The target is a phosphopantetheine-binding protein from Streptomyces, possibly a single domain of it.

Target sequence: MDDRSLFTDAPAVPALDETEAAVVRLWEEALQVRPLGRDDNFFEMGGTSMLAVRICGGVERLLGFRPTADQVFDTDTLAEFAALVRAAAPVAAPALVRAA

Starting nanobody, numbered sequentially along the chain: QVQLVESGGGSVQAGGSLRLSCAASGSTGSIIFMGWFRQAPGKEREGVAALYTGSGKAYYANSVKGRFTVSLDNAKNTVYLQMNSLKPEDTALYYCAALTSLDGGGWRPEYYDYWGQGTQVTVSA

Computed backbone of the complex, before any changes:
């Protein structure tokens, strides 16, 4: 697990909701970098195509919707990716809260 | 195998513009990211701009945002770096790089598998 300081001098900005928090955990697990936050960019934090695919699988496991690797790279921040995921997720996903 | 050939470097006065080109040949379908890097004397090679070939998403170092634009001409397998409002600190040897590995990403040069020979950009005060 690498420290955030290897990639940026900016502090991690905390997640604002449960979906962002879940995405933070998925990204931290995939990238092996902590702490991550809502303003972070996947490419800037060392994201790879393989890790993007892994994150898509994680989102599918937690929310029942599988995003594409393009959607991981195309969003500028974790928060924007979380918003995309939140909008696409099936209705009534209380499991997201409990799976944390 | 991928071959990269840069062109378009030169000398300009501060405030000027240059456009760099990087022609890719060989197994270009394997390229995941195209990147522009630069190295000034006595400094480490640093990322300047990158382009995700899956969607065309572009990334820029903070020092060049708003001044540089990366673009791709798929028909010619050529990546461009349009450099506007050039400053003396932009003086460097500019490299085109291609990342073909699923395990690579970001700004670290060691992730990029193929490199051009470099083209010099010199910006005078």
């Amino acid at each position: 697990m690498d420290d955030r300081s290897l990639f940026t001098d900016a502090p991690a900005v905390p997640a604002l909701d449960e979906t962002e928090a879940a995405v933070v955990r998925l990204w931290e697990e995939a990238l092996q970098v902590r702490p991550l936050g809502r303003d972070d960019n996947f490419f800037e934090m060392g994201g790879t195509s393989m890790l993007a695919v892994r994150i898509c699988g994680g989102v599918e496991r937690l929310l029942g919707f599988r995003p594409t690797a393009d959607q991981v790279f195309d969003t500028d921040t974790l928060a924007e990716f979380a918003a995309l995921v939140r909008a696409a997720a099936p209705v009534a996903a209380p499991a997201l809260v409990r799976a944390a | 195998q991928v071959q990269l050939v840069e062109s378009g470097g030169g000398s300009v006065q501060a405030g000027g513009s240059l456009r760099l080109s990087c022609a890719a040949s060989g197994s270009t379908g394997s390229i995941i990211f195209m990147g522009w890097f630069r190295q000034a004397p006595g400094k480490e090679r640093e990322g300047v701009a990158a382009l995700y070939t899956g969607s065309g998403k572009a990334y820029y170092a903070n020092s060049v945002k708003g001044r540089f634009t990366v673009s791709l001409d798929n028909a010619k397998n050529t990546v461009y770096l349009q450099m506007n409002s050039l400053k003396p600190e932009d003086t460097a040897l500019y490299y085109c790089a291609a990342l073909t590995s699923l395990d690579g990403g970001g700004w670290r040069p060691e992730y990029y598998d193929y490199w051009g020979q470099g083209t010099q950009v010199t910006v005078s005060a």

All structures and changes in binding described here are computational predictions, with no measurement to confirm them.

Candidate 1 combines I32L in CDR1 with G54K in CDR2 and is predicted to impair binding. Leu32 only grazes the target's Ser49, as Ile32 does, while Lys54 adds a salt bridge to the target's Asp70. These contacts do not explain the decline, and the starting design remains the incumbent.

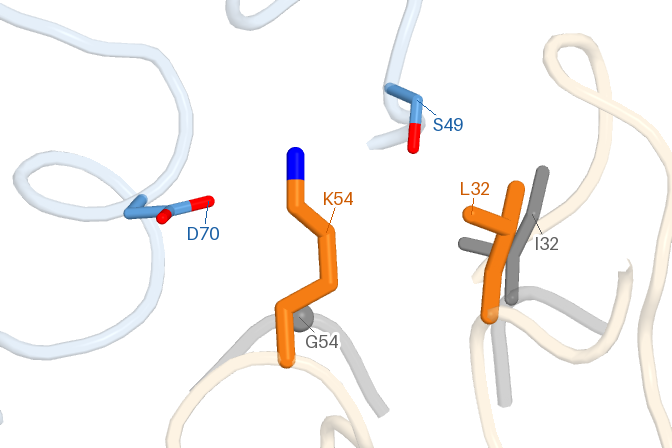
G54K and I32L near target Ser49 and Asp70, with old side chains in gray, new ones in orange and target residues in blue. Each close-up shows one of several predicted models, with close polar atoms joined by dashes; the description keeps to bonds found in a majority of the models.

Candidate 2, with Y59D in CDR2 and G106D in CDR3, is strongly disfavored by the calculation. In the incumbent, Tyr59 rests against target Asn41 and Phe43 and hydrogen-bonds to the Phe73 backbone, while Gly106 skims target Phe43 and Gly47. The variant has no reliable pose. Either carboxylate could be a poor fit beside this aromatic patch.

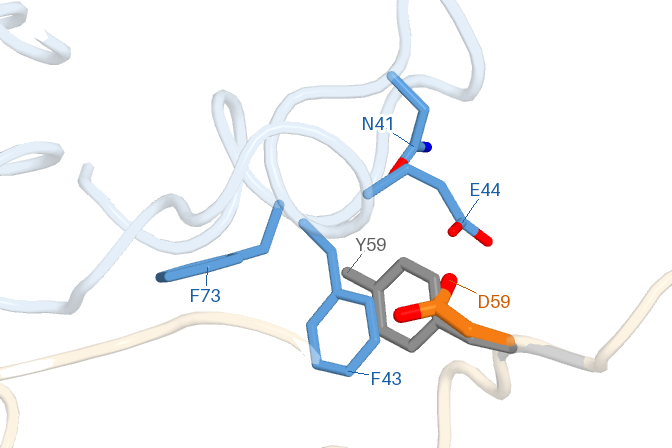
Y59D overlaid on the earlier design's pose, with target Asn41, Phe43, Glu44 and Phe73.

Candidate 3 carries W107R in CDR3, and the modelled interaction gets much weaker. Trp107 lies against target Phe43 and Glu44 and hydrogen-bonds to the latter. Arg107 still touches Phe43 and forms a salt bridge with Glu44, but the charge pair apparently cannot replace the broad, rigid indole.

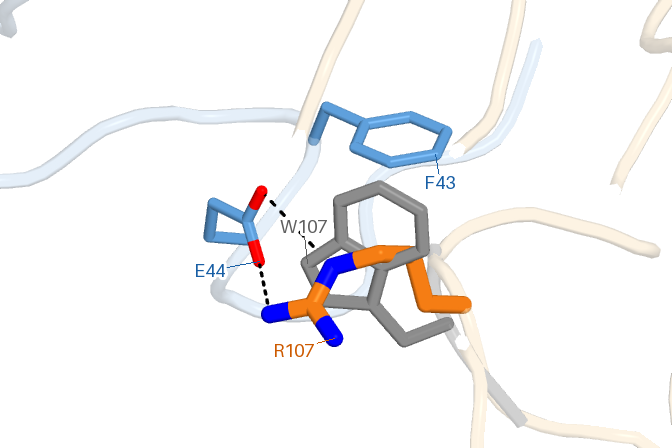
W107R beside target Phe43 and Glu44.

With F33Y in CDR1 and G104P in CDR3, candidate 4 is expected to be a weaker binder. Tyr33 keeps the contacts with target Phe43 and Phe73 and adds a hydrogen bond to the Gly47 backbone. Pro104 meets target Gly46 instead of brushing Gly47, Thr48 and Ser49, and binder Gly105 gains a backbone bond to Gly46. However, binder Leu102 loses its backbone bonds to target Ser49 and Met50. Proline may reshape the loop at their expense, though neither mutation is isolated.

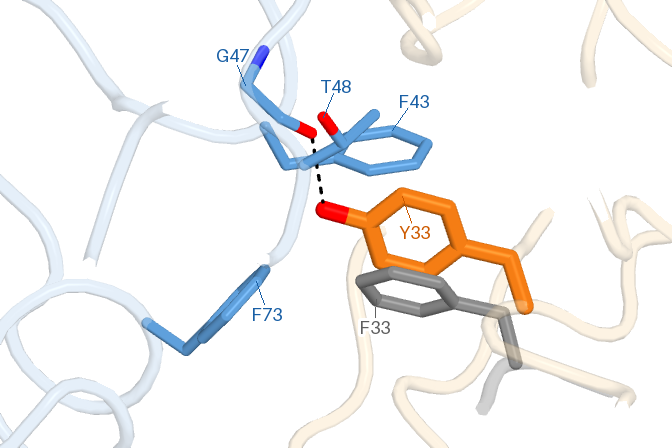
F33Y among target Phe43, Gly47, Thr48 and Phe73.

Candidate 5 pairs Y52H and G54S in CDR2 and is predicted to impair binding severely. Tyr52 contacts target Asp70 and Phe73 and hydrogen-bonds to Asp70, whereas the shorter His52 keeps only Phe73. Ser54 makes its own hydrogen bond to Asp70, which seems a poor substitute for a tyrosine that spans both residues.

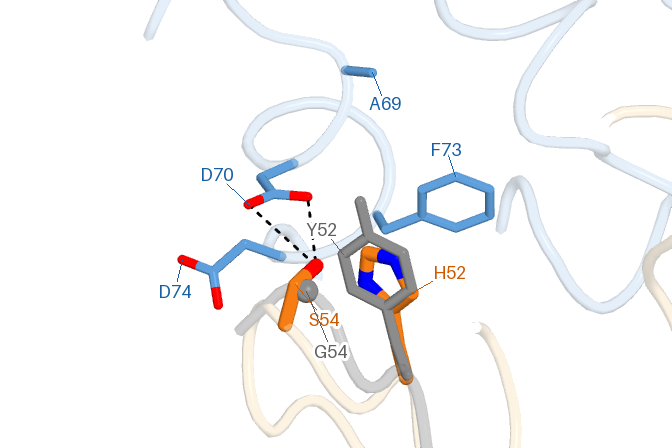
Y52H and G54S with target Ala69, Asp70, Phe73 and Asp74.

Candidate 6 introduces L102Q and D103Y in CDR3 and is favored by the calculation. Like the leucine, Gln102 hydrogen-bonds through its backbone to target Thr48 and Met50; it loses the bond to Ser49 but now packs against Met50. Tyr103 contacts Met50 as Asp103 does, and binder Ile32 settles onto Ser49. An aromatic ring plausibly suits methionine better than a carboxylate, although the credit cannot be divided. Both mutations are carried forward in the new incumbent.

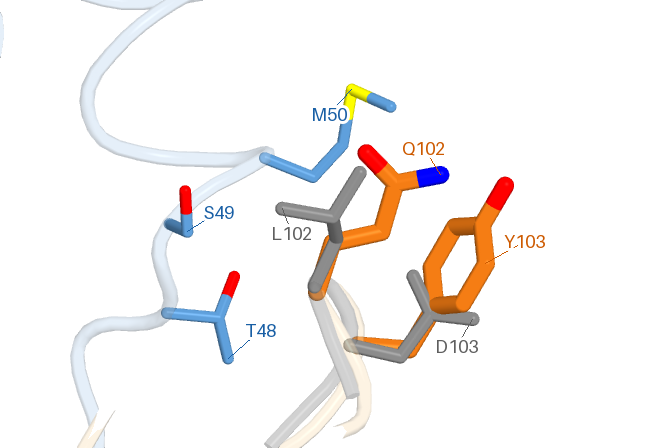
L102Q and D103Y with target Thr48, Ser49 and Met50.

For candidate 7, Y52H with Y59F, the modelled interaction gets far weaker and no dependable pose emerges. The pair removes both hydroxyls through which these CDR2 tyrosines can bond to target Asp70 and the Phe73 backbone. Suspicion falls on His52, which also appears in candidate 5.

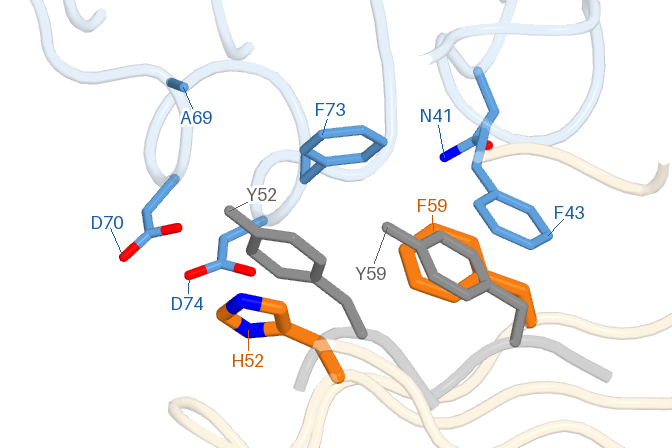
Y59F and Y52H with target Asn41, Phe43, Asp70 and Phe73.

Candidate 8 brings Q102F and W107I into CDR3 and is expected to be a much weaker binder. Its placement on the target is uncertain. Isoleucine cannot supply Trp107's flat surface or its hydrogen bond to target Glu44, which could account for the result, so the effect of Phe102 near target Met50 stays unknown.

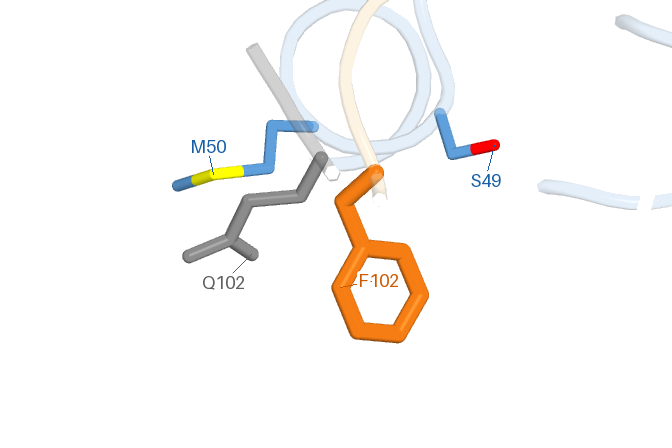
Q102F beside target Ser49 and Met50.

F33P and W107Y together make candidate 9, which the calculation heavily disfavors. No trustworthy pose is found. Proline removes the CDR1 ring that touches target Phe43 and Phe73, and tyrosine, though aromatic, may not reproduce the indole's fit against Phe43 and Glu44. Either change could be responsible.

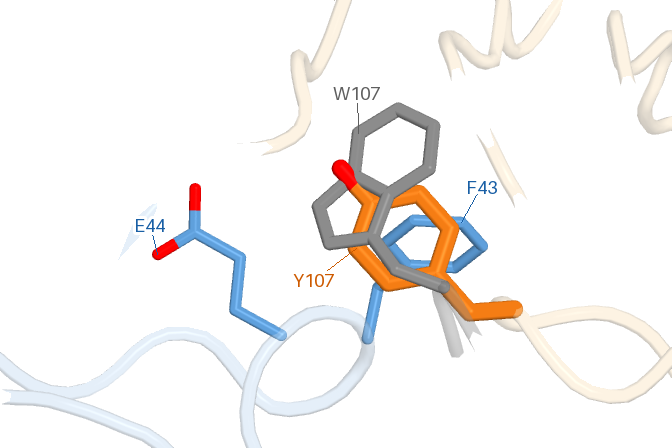
W107Y beside target Phe43 and Glu44.

Candidate 10 has Y59F alone, and predicted binding is essentially unchanged. Phe59 gives up the hydrogen bond to the target's Phe73 backbone but nestles against Asn41, Phe43 and Phe73. The ring therefore seems to matter more than the hydroxyl, which points further to His52 as the problem in candidate 7. The incumbent keeps Tyr59.

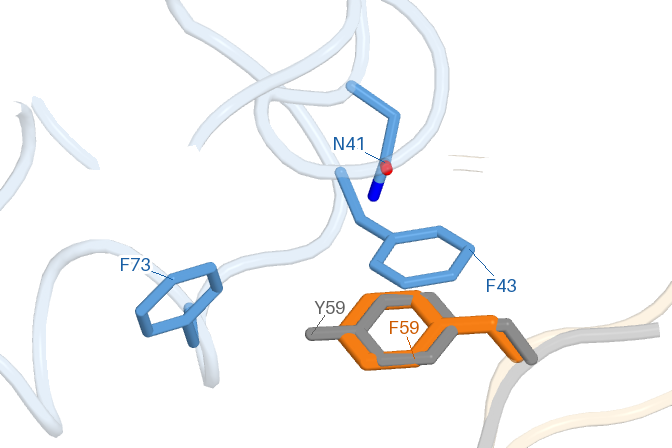
Y59F with target Asn41, Phe43 and Phe73.

In candidate 11, K57R in CDR2 accompanies G105S in CDR3, and the modelled interaction gets weaker. Arg57 preserves the lysine's salt bridge to target Asp76 and trades packing on Asp74 for hydrogen bonds to the Phe73 and Asp74 backbone. Ser105 presses on target Gly46, where glycine only skims the loop, and binder Gln102 gains a backbone bond to target Ser49. The added bonds leave the decline unexplained, and neither mutation is kept.

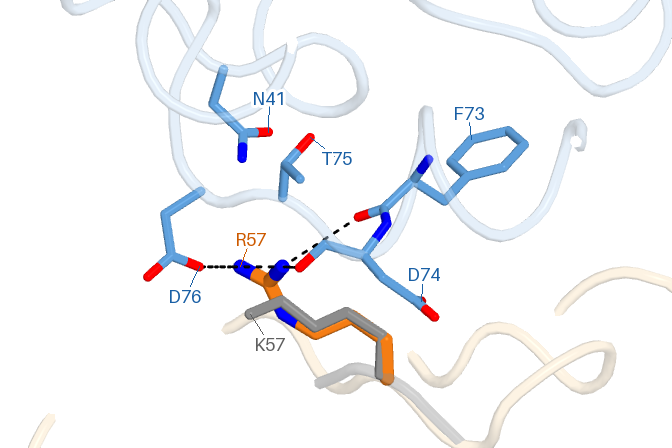
K57R with target Phe73, Asp74 and Asp76.

Candidate 12, A50H in CDR2, is predicted to impair binding sharply. Ala50 sits directly against target Phe43, and with histidine there the complex has no convincing pose. The space probably accommodates a methyl group but not a bulky, polar ring.

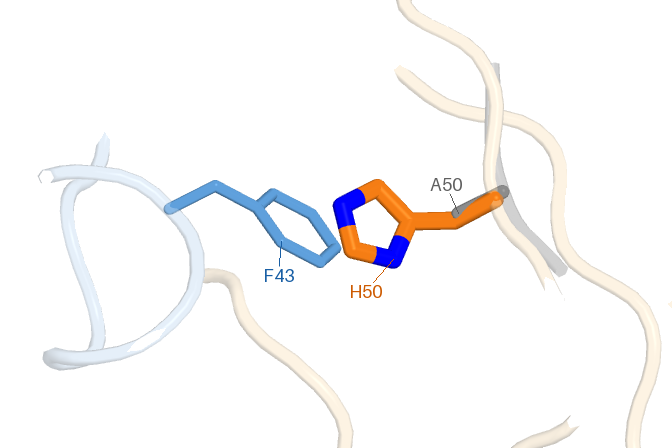
A50H overlaid on the earlier design's pose, next to target Phe43.

Candidate 13 makes the CDR2 mutation S55T and is expected to be a stronger binder. Thr55 retains the serine's hydrogen bond to target Asp74 and adds packing against Asp70 and Asp74. The extra methyl likely fills space along this helix while the hydroxyl goes on serving the carboxylate. This candidate becomes the incumbent.

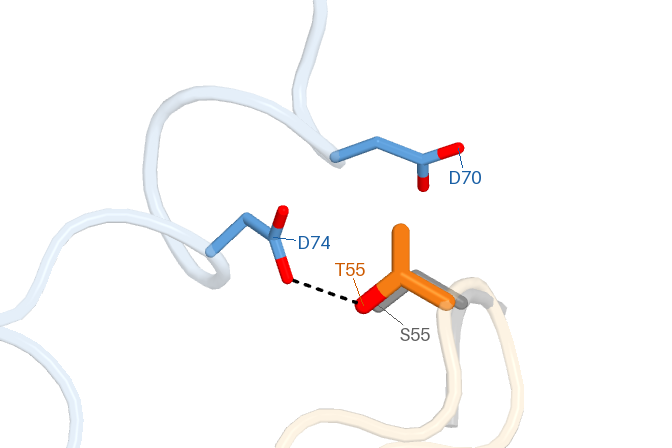
S55T with target Asp70 and Asp74.

Candidate 14 combines Y59D with Y103R, and the calculation disfavors it by a wide margin. The pose shifts: Asp59 leaves target Asn41, Phe43 and Phe73 for Ser5 and Leu6, hydrogen-bonding to Ser5, and Arg103 leaves Met50 and scarcely reaches target Gln32. Binder Trp107 also loses its hold on target Glu44. Replacing two rings with charges appears to undo the original fit, though their separate effects are unknown.

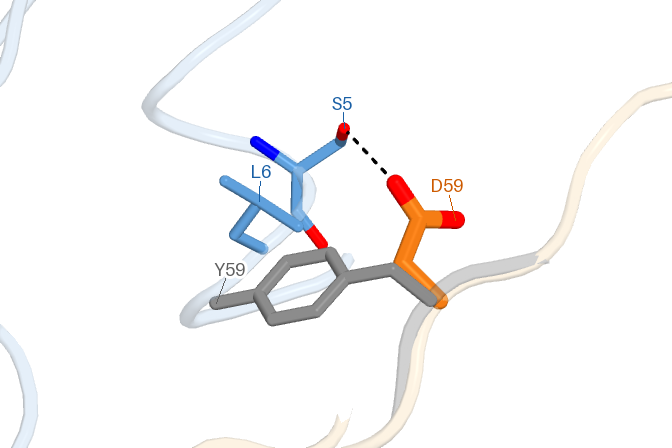
Y59D with the old binder overlaid on the new pose, near target Ser5 and Leu6.

With T53W in CDR2 and W107R, candidate 15 is expected to be a far weaker binder, and its pose is unresolved. Thr53 has no consistent target contact to lose, whereas Trp107 engages target Phe43 and Glu44. W107R is already very damaging alone in candidate 3, so little can be concluded about Trp53.

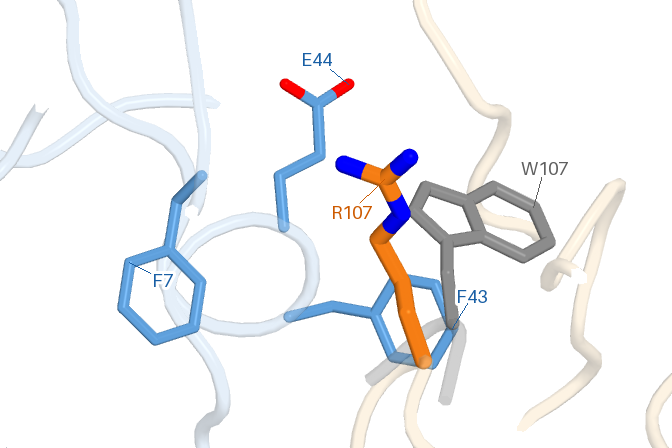
W107R with target Phe7, Phe43 and Glu44.

Candidate 16 carries G106D alone and is predicted to impair binding greatly. Gly106 lightly touches target Phe43, Gly46 and Gly47, and the aspartate variant yields no credible pose. A charged side chain may crowd this close approach, or the loop may need glycine's flexibility. This mutation could also be enough to explain candidate 2.

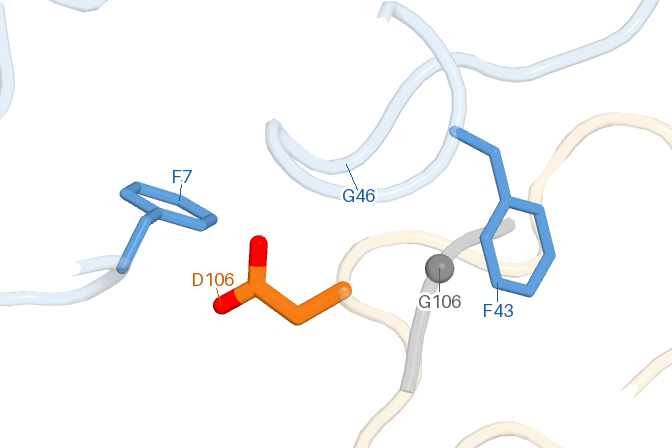
G106D overlaid on the earlier design's pose, with target Phe7, Phe43 and Gly46.

The best design overall is candidate 13, which carries S55T, L102Q and D103Y. It has a confidently modelled interface and is predicted to bind more strongly than the starting nanobody.

Final sequence: QVQLVESGGGSVQAGGSLRLSCAASGSTGSIIFMGWFRQAPGKEREGVAALYTGTGKAYYANSVKGRFTVSLDNAKNTVYLQMNSLKPEDTALYYCAALTSQYGGGWRPEYYDYWGQGTQVTVSA

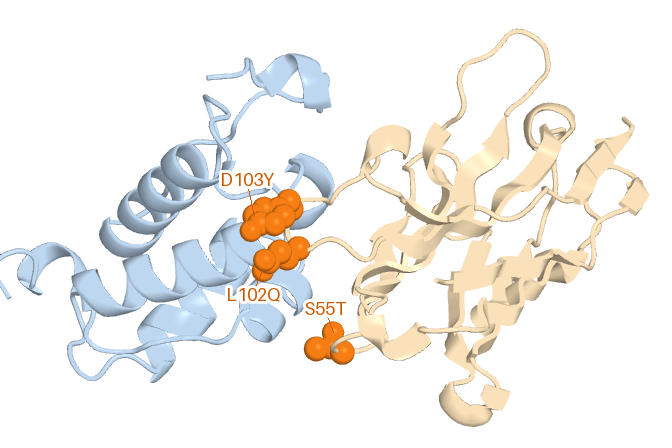
The final complex, with the target in pale blue, the binder in pale orange and the side chains that differ from the start as orange spheres.

The predictions favor a binder that surrounds the target's Phe43 and Phe73 with aromatic rings: Phe33, Tyr52, tyrosine or phenylalanine at 59, and Trp107, which also bonds to target Glu44. They favor keeping small residues, Ala50 and Gly106, close to Phe43. The target's acidic Asp70, Asp74 and Asp76 are served by the binder's Tyr52 hydroxyl, Thr55 hydroxyl and Lys57 charge, respectively. At target Thr48 and Met50, the preferred arrangement is backbone hydrogen bonding from binder position 102, with Gln102 and Tyr103 together covering the methionine.

The calculations argue against replacing Trp107, putting histidine at 50 or putting aspartate at 106. With less certainty, since these mutations come only in pairs, they also discourage histidine at 52, aspartate at 59 and proline at 33 or 104. An added salt bridge or hydrogen bond is no assurance of better predicted binding here, and the favored changes add close packing while leaving the aromatic core intact.